The target is the clathrin/coatomer adaptor adaptin-like N-terminal domain-containing protein.

Target sequence: MQTDNVELKKLVYLYLMNYAKSQPDLAIMAVNTFVKDCEDTNPLIRALAVRTMGCIRVEKITEYLCEPLRKCMKDEDPYVRKTAAVCVAKLHDMNPKLVEEQGISWFG

Starting minibinder sequence: SEEREIQIKLAKKLGKAFLKYAKSVAEDVDNDDEELKRRIKKIKKLSKQLLKIIEEIEDDDDDDGEELEPKQPKLVFVVIKLWNAVEEERRQQ

Structure prediction before any mutation:
Amino acid sequence: MQTDNVELKKLVYLYLMNYAKSQPDLAIMAVNTFVKDCEDTNPLIRALAVRTMGCIRVEKITEYLCEPLRKCMKDEDPYVRKTAAVCVAKLHDMNPKLVEEQGISWFG
Amino acid sequence: SEEREIQIKLAKKLGKAFLKYAKSVAEDVDNDDEELKRRIKKIKKLSKQLLKIIEEIEDDDDDDGEELEPKQPKLVFVVIKLWNAVEEERRQQ
Repeated sequence: MQTDNVELKKLVYLYLMNYAKSQPDLAIMAVNTFVKDCEDTNPLIRALAVRTMGCIRVEKITEYLCEPLRKCMKDEDPYVRKTAAVCVAKLHDMNPKLVEEQGISWFG
Repeated sequence: SEEREIQIKLAKKLGKAFLKYAKSVAEDVDNDDEELKRRIKKIKKLSKQLLKIIEEIEDDDDDDGEELEPKQPKLVFVVIKLWNAVEEERRQQ
């Protein structure tokens, strides 16, 4: 039931994203789910997690997203890499100092 | 607020989707697979619990926003438990 599982995951992510925006102190509960899914064997799941993380825009959890994003920038799948680059750009617009201080590198 | 209404609407959609998923998996379950049966029962129980919490939030008898805010962590916790239960079923192949 992989197709049904992906649709369920999209709904879970949509709910968690909306909750994280309204309850930033509790957003950390959702971060573990996104970080775990960035290591999923299915590149569609990895890309979904990365895209969702880029949409949350909660400053409190941004520092926890840098390591998963750095890994996804080097992902074997080009769609995951493209999605990660868009997410990094979004985070840079939100908090340029954090992104620069974390040294997120496209090469390594 | 509009954000609250959106969150409640999404949580309802999730509860119904998880019940639909559990029913679909139950149609294919092997009678000898007690582990899978237990996971399906857990998913159904949590889905019903989720919908019950939503019903309590939608109760019009006491429109006090303070009580609604403390109950949202309970709702998020159930959503995360539901997802973890589904992930266990998927990872078990």

All structures here are computer models, and every effect on binding is predicted from them rather than measured.

Step 1 mutates the binder's E to N at position 87, in helix 3, and from what the model says, this likely has no effect on binding. E87 forms a salt bridge with target K9 but also sits near the like charges of target D37 and D40. N87 only grazes target N5, K9 and D37, while binder W83 picks up a hydrogen bond to D37. Giving up an attraction along with the repulsions may be an even trade. The starting design remains the template.

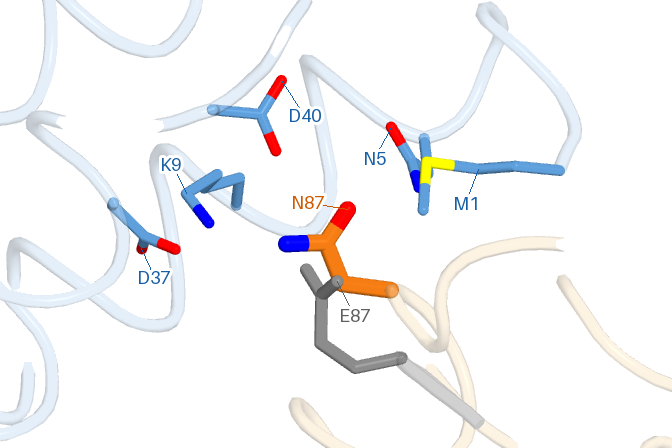
E to N at position 87, with the old side chain in gray, the new one in orange, and target residues including K9, D37 and D40 in blue. Dashes in these pictures mark polar contacts in a single prediction; a bond that most other predictions lack is treated as absent in the text.

Step 2 combines K to Y at position 13 with V to Y at position 76, and the pair is predicted to fall below the template. In the template, K13 in helix 1 lies against target L11, and V76 in helix 3 meets target Y15, Y19 and M29. The variant has no reliable pose, so its contacts can't be read. A tyrosine may crowd the space around position 76, but either mutation could be responsible. Neither is kept.

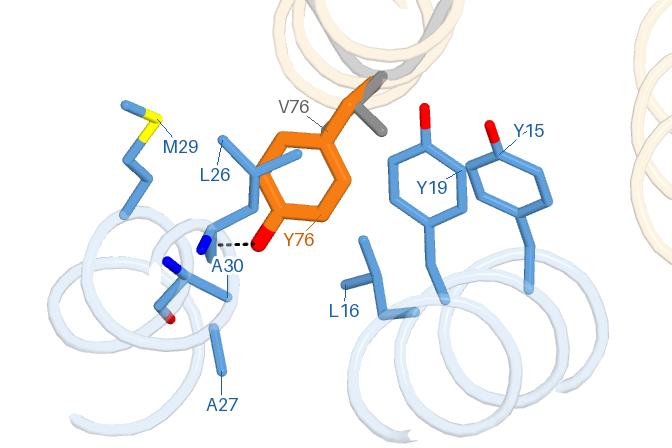
V to Y at position 76, with target residues including Y15, Y19 and M29.

Step 3 changes D to G at position 61, and predicted binding strength seems level with the template. This binder loop position has no lasting contact with the target as either residue. Removing a charge and adding flexibility there apparently matters little to the interface, and the template keeps D61.

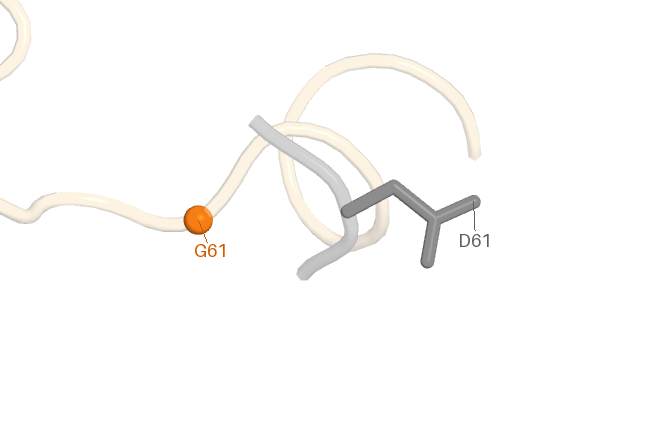
D to G at position 61, with the old binder laid onto the new pose and no target residue near enough to draw.

Step 4 tries V to A at position 76, which in the model looks like neither a better nor a worse binder than the template. Alanine still touches target Y19 but no longer reaches Y15 or M29. That suggests the valine's extra contacts contribute little and a small side chain is enough here. With nothing gained, V76 stays.

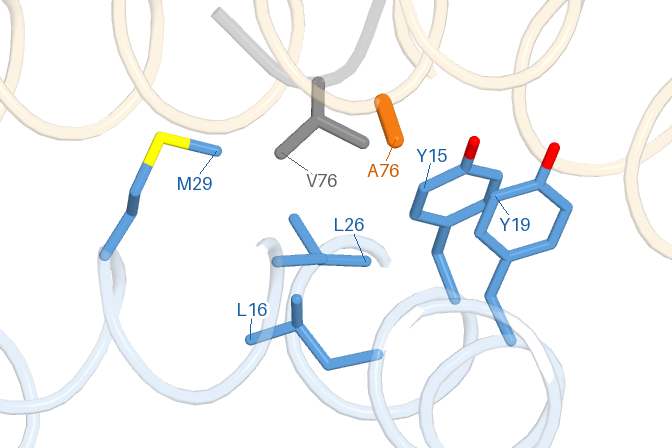
V to A at position 76, with target residues including Y15, Y19 and M29.

Step 5 is Q to K at position 49, and the prediction is that binding likely doesn't change. The position is in binder helix 2, and neither side chain settles against the target, so the added positive charge has no partner there. Binder K13 loses its contact with target L11 at no apparent cost. The template is unchanged.

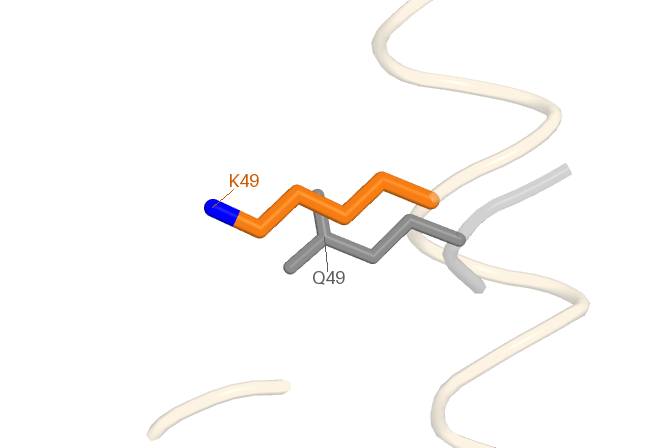
Q to K at position 49, with no target residue close enough to be shown.

Step 6 makes two mutations in helix 3, V to I at position 79 and R to V at position 90, and the calculation places the variant below the template. Binder V79 normally rests on target Y15, while R90 forms a salt bridge with target D40 despite lying near the positive K9. Valine cannot make that bridge, and isoleucine adds bulk beside the tyrosine ring. Either could hurt, but the variant's pose is too uncertain to show what happens, and both are dropped.

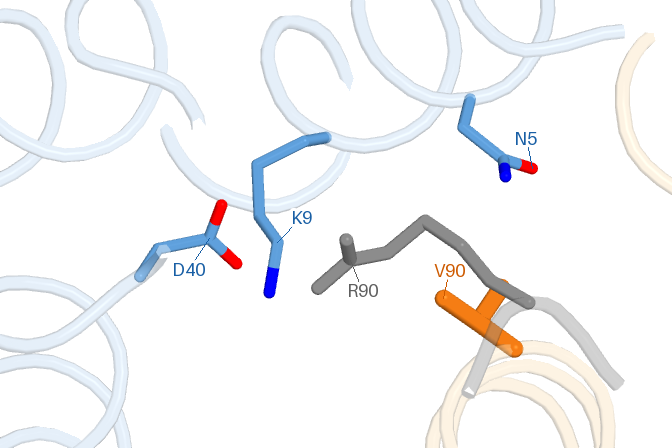
R to V at position 90, with target N5, K9 and D40.

Step 7 swaps I for L at position 80, and computed binding strength seems about the same as for the template. The isoleucine in helix 3 touches target M29, and leucine keeps that contact while also reaching target L16. This greasy patch appears to accept either shape, although the extra contact brings no clear benefit. I80 stays.

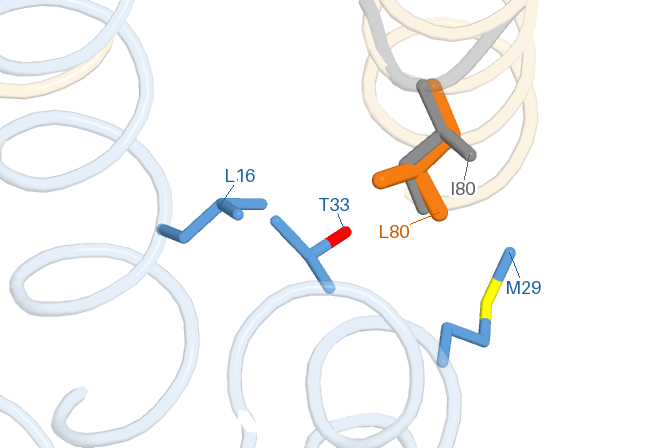
I to L at position 80, with target L16, M29 and T33.

Step 8 changes E to L at position 69, and the modelled variant looks no better or worse than the template. Neither residue at this helix 3 position engages the target consistently, so the new hydrophobic surface presumably goes unused. Elsewhere, binder Y21 comes to lie against target D4, with no evident payoff. The mutation is not carried forward.

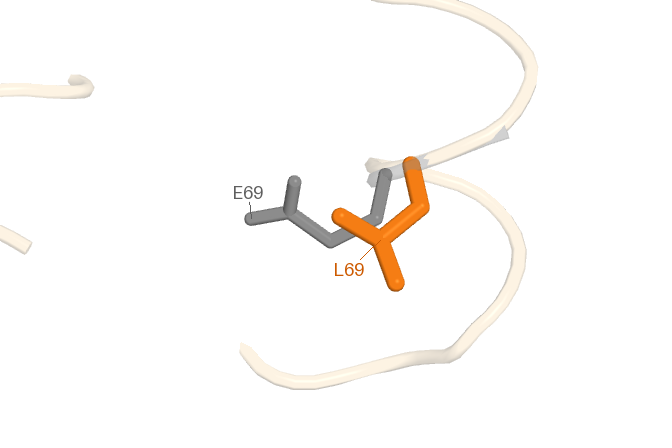
E to L at position 69, with the old binder superposed on the new pose and no target residue within drawing range.

Step 9 pairs W to H at position 83 with E to V at position 89, both in helix 3, and according to the model this likely enhances binding. The tryptophan lies across target L8, K9 and V12. Histidine keeps the V12 contact, adds one with target T33, and hydrogen bonds to target K9 and D37. Its ring can both donate and accept hydrogen bonds, which suits a spot where a lysine and an aspartate border a hydrophobic surface. Binder R91 also no longer sits close to the like charge of target K36.

Position 89 has no stable target contact before or after, so histidine is the more obvious explanation, but neither mutation is tested alone. Both go into the new template.

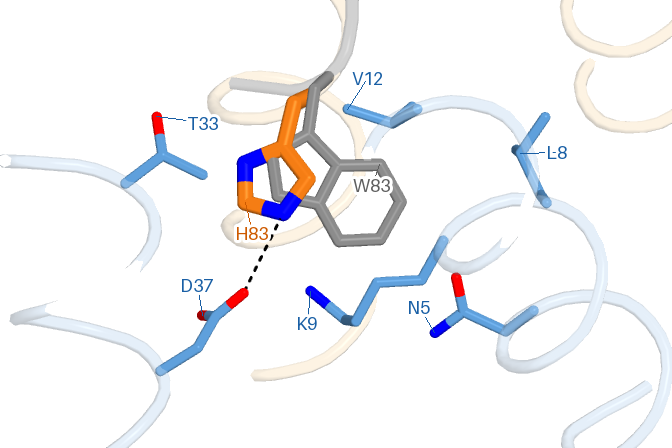
W to H at position 83, with target residues including K9, V12, T33 and D37.

Step 10 introduces F to P at position 18 and E to W at position 87, and the prediction puts this far below the template. Binder F18, in helix 1, covers target L8 and V12. Proline removes the aromatic ring and tends to break helices, while tryptophan gives up E87's salt bridge to target K9 and puts a large ring among charged residues. No dependable pose emerges, so these are only plausible causes, and the template stands.

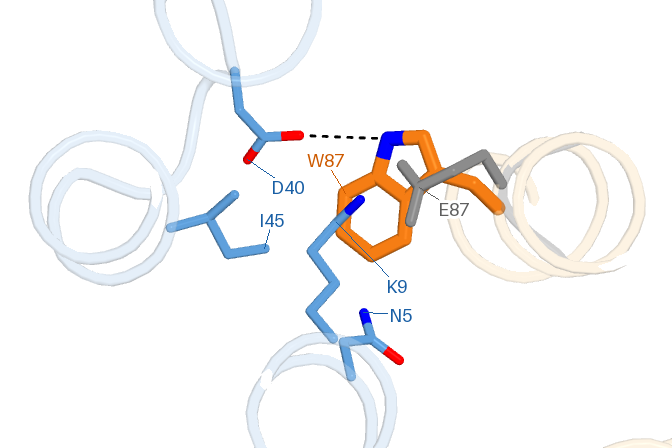
E to W at position 87, with target N5, K9, D40 and I45.

Step 11 makes A to L at position 11 and F to L at position 18, and predicted binding strength seems far lower than for the template. The binder's new L11 still touches target Y15, as the alanine does, but L18 holds only target L8 and lets go of V12. The pose shifts, and binder Q7, V76 and V79 lose contacts with target N18, Y19 and Y15, respectively. New contacts, such as binder I80 on target L26, evidently don't compensate. Extra bulk at 11 may push the binder aside, or leucine at 18 may cover too little. Both mutations are discarded.

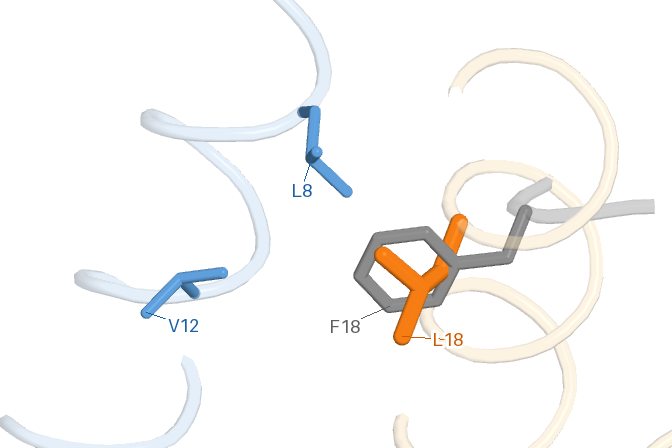
F to L at position 18, with target L8 and V12.

Step 12 tests A to L at position 17 with V to W at position 76, and in the model this looks like a much worse binder than the template. Locally, both side chains gain. In helix 1, A17 just brushes target L8 and L11, whereas leucine sits firmly on them. W76 keeps the valine's partners and adds target L16 and L26.

Farther along helix 3, however, binder H83 loses its hydrogen bond to target D37, binder V86 comes off target L8, and binder R91 is again near target K36. One or both larger residues may be wedging that end of the helix out of place, so more local contact need not mean a better fit. Neither is kept.

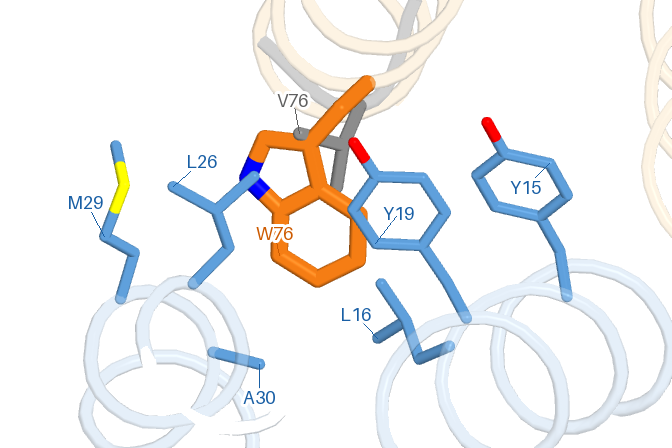
V to W at position 76, with target residues including Y15, L16, Y19, L26 and M29.

Step 13 combines A to V at position 11 with L to K at position 14, which the model says likely diminishes binding by a wide margin. In helix 1 of the template, A11 sits against target Y15, and L14 nestles among target L11, V12 and Y15. Lysine would bring a charge into that hydrophobic patch, and the branched valine needs more room than alanine. Without a trustworthy pose or a separate test, the blame can't be divided. The template stays as it is.

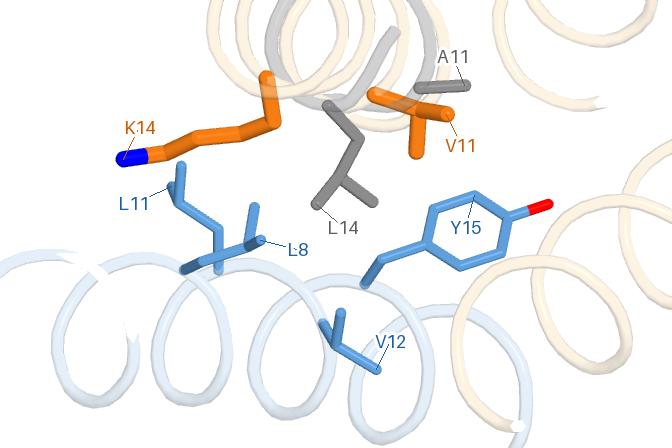
L to K at position 14 and A to V at position 11, laid onto the earlier design's pose, with target L8, L11, V12 and Y15.

Step 14 changes Q to E at position 7 and F to R at position 18, and the computed result is far below the template. Binder Q7, early in helix 1, lies along target Y15, N18 and Y19 and hydrogen bonds to the backbone of N18. Glutamate lacks the amide's donor group, and in a shifted pose it hydrogen bonds to target Y19 and, through its backbone, to Y15. R18 hardly reaches target N5 and L8.

The binder's L10 and L14 slide as well, with L10 leaving target L14 and Y15, and binder L14 leaving target V12. The hydrophobic face seems to slip out of register, though either mutation could be the cause. Neither is carried forward.

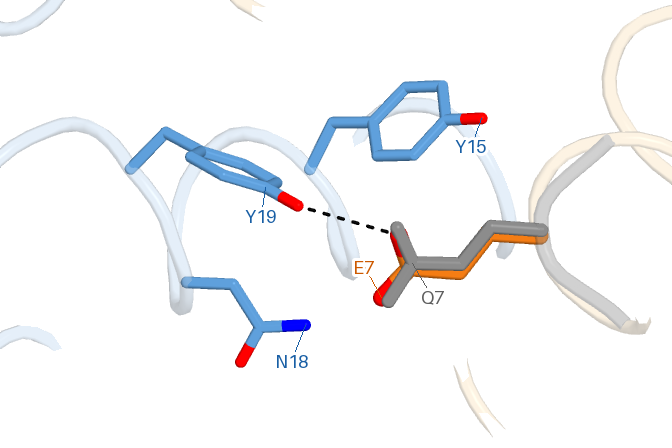
Q to E at position 7, with the old binder laid onto the new pose and target Y15, N18 and Y19 shown.

Step 15 returns to E to N at position 87, now on the template carrying H83 and V89, and predicted binding strength seems higher than for that template. The salt bridge to target K9 goes, as does the repulsion from target D37 and D40, but this time asparagine hydrogen bonds to both K9 and D37. Its neutral amide can accept from the lysine and donate to the aspartate. Binder Y21 also settles against target T3 and N5 and hydrogen bonds to the T3 backbone.

The same mutation is neutral in step 1, so context matters. Perhaps having histidine rather than tryptophan one turn away lets asparagine get close enough, although V89 also differs between the two backgrounds. N87 joins the template.

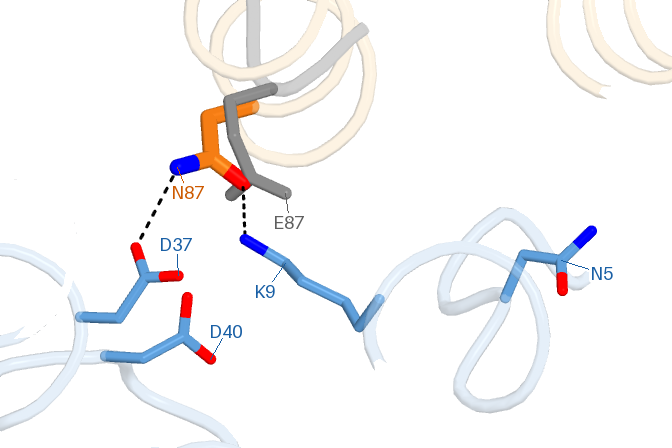
E to N at position 87, with target N5, K9, D37 and D40.

Step 16 makes L to D at position 14 and N to S at position 84, and the modelled variant looks like a far worse binder than the template. No convincing pose is found. Binder N84, in helix 3, has no regular target contact to lose, whereas binder L14 fills the patch formed by target L11, V12 and Y15. Burying an aspartate there should be costly, which would fit the result with lysine in step 13, though neither is tested alone. Both mutations are dropped.

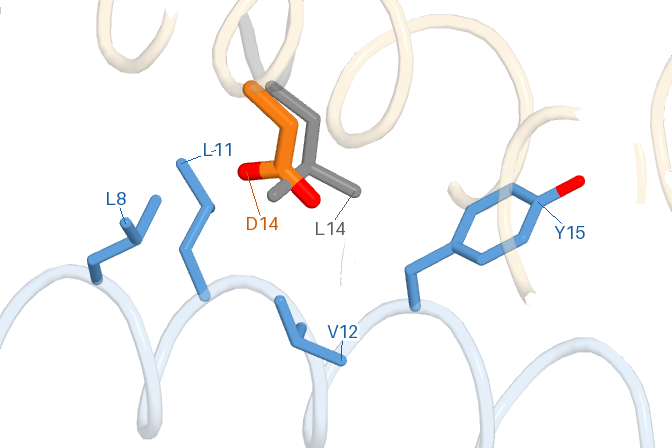
L to D at position 14, laid onto the earlier design's pose, with target L8, L11, V12 and Y15.

The best design overall is the one from step 15, carrying W to H at position 83, E to N at position 87 and E to V at position 89. It is predicted to bind far better than the starting design, and its interface is modelled with confidence.

Final sequence: SEEREIQIKLAKKLGKAFLKYAKSVAEDVDNDDEELKRRIKKIKKLSKQLLKIIEEIEDDDDDDGEELEPKQPKLVFVVIKLHNAVNEVRRQQ

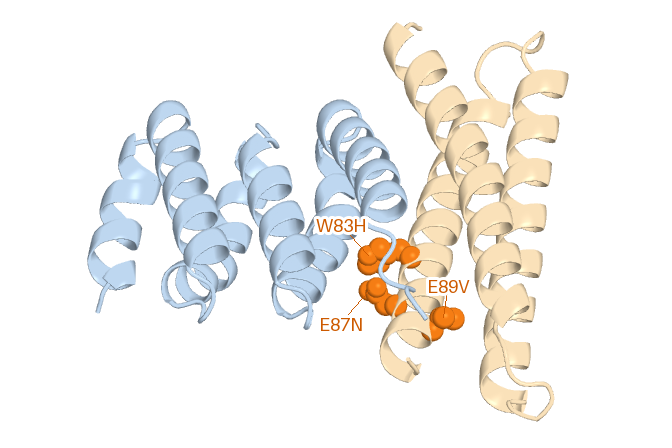
The whole final complex, with the target in pale blue, the binder in pale orange, and the side chains that differ from the start as orange spheres.

For this target, the predictions favor a close-fitting hydrophobic face on binder helices 1 and 3, laid over target L8, L11, V12 and Y15. On helix 1, that means leucines at 10 and 14, a small residue at 11 and phenylalanine at 18, flanked by Q7 hydrogen bonding to target N18 and S22 and by Y21 reaching target T3. On helix 3, modest nonpolar side chains suit 76, 79 and 80, with alanine tolerated at 76 and leucine at 80. Target K9 and D37 are best met by uncharged hydrogen-bonding side chains, H83 and N87 together, with binder R90 forming salt bridges to target D4 and D40.

The changes to avoid, all inferred from paired mutations, are a charge at 14, loss of the ring at 18, extra bulk at 11, and a large aromatic at 76. The mutations tried at 49, 61 and 69, which make no steady contact with the target, leave predicted binding about where it was.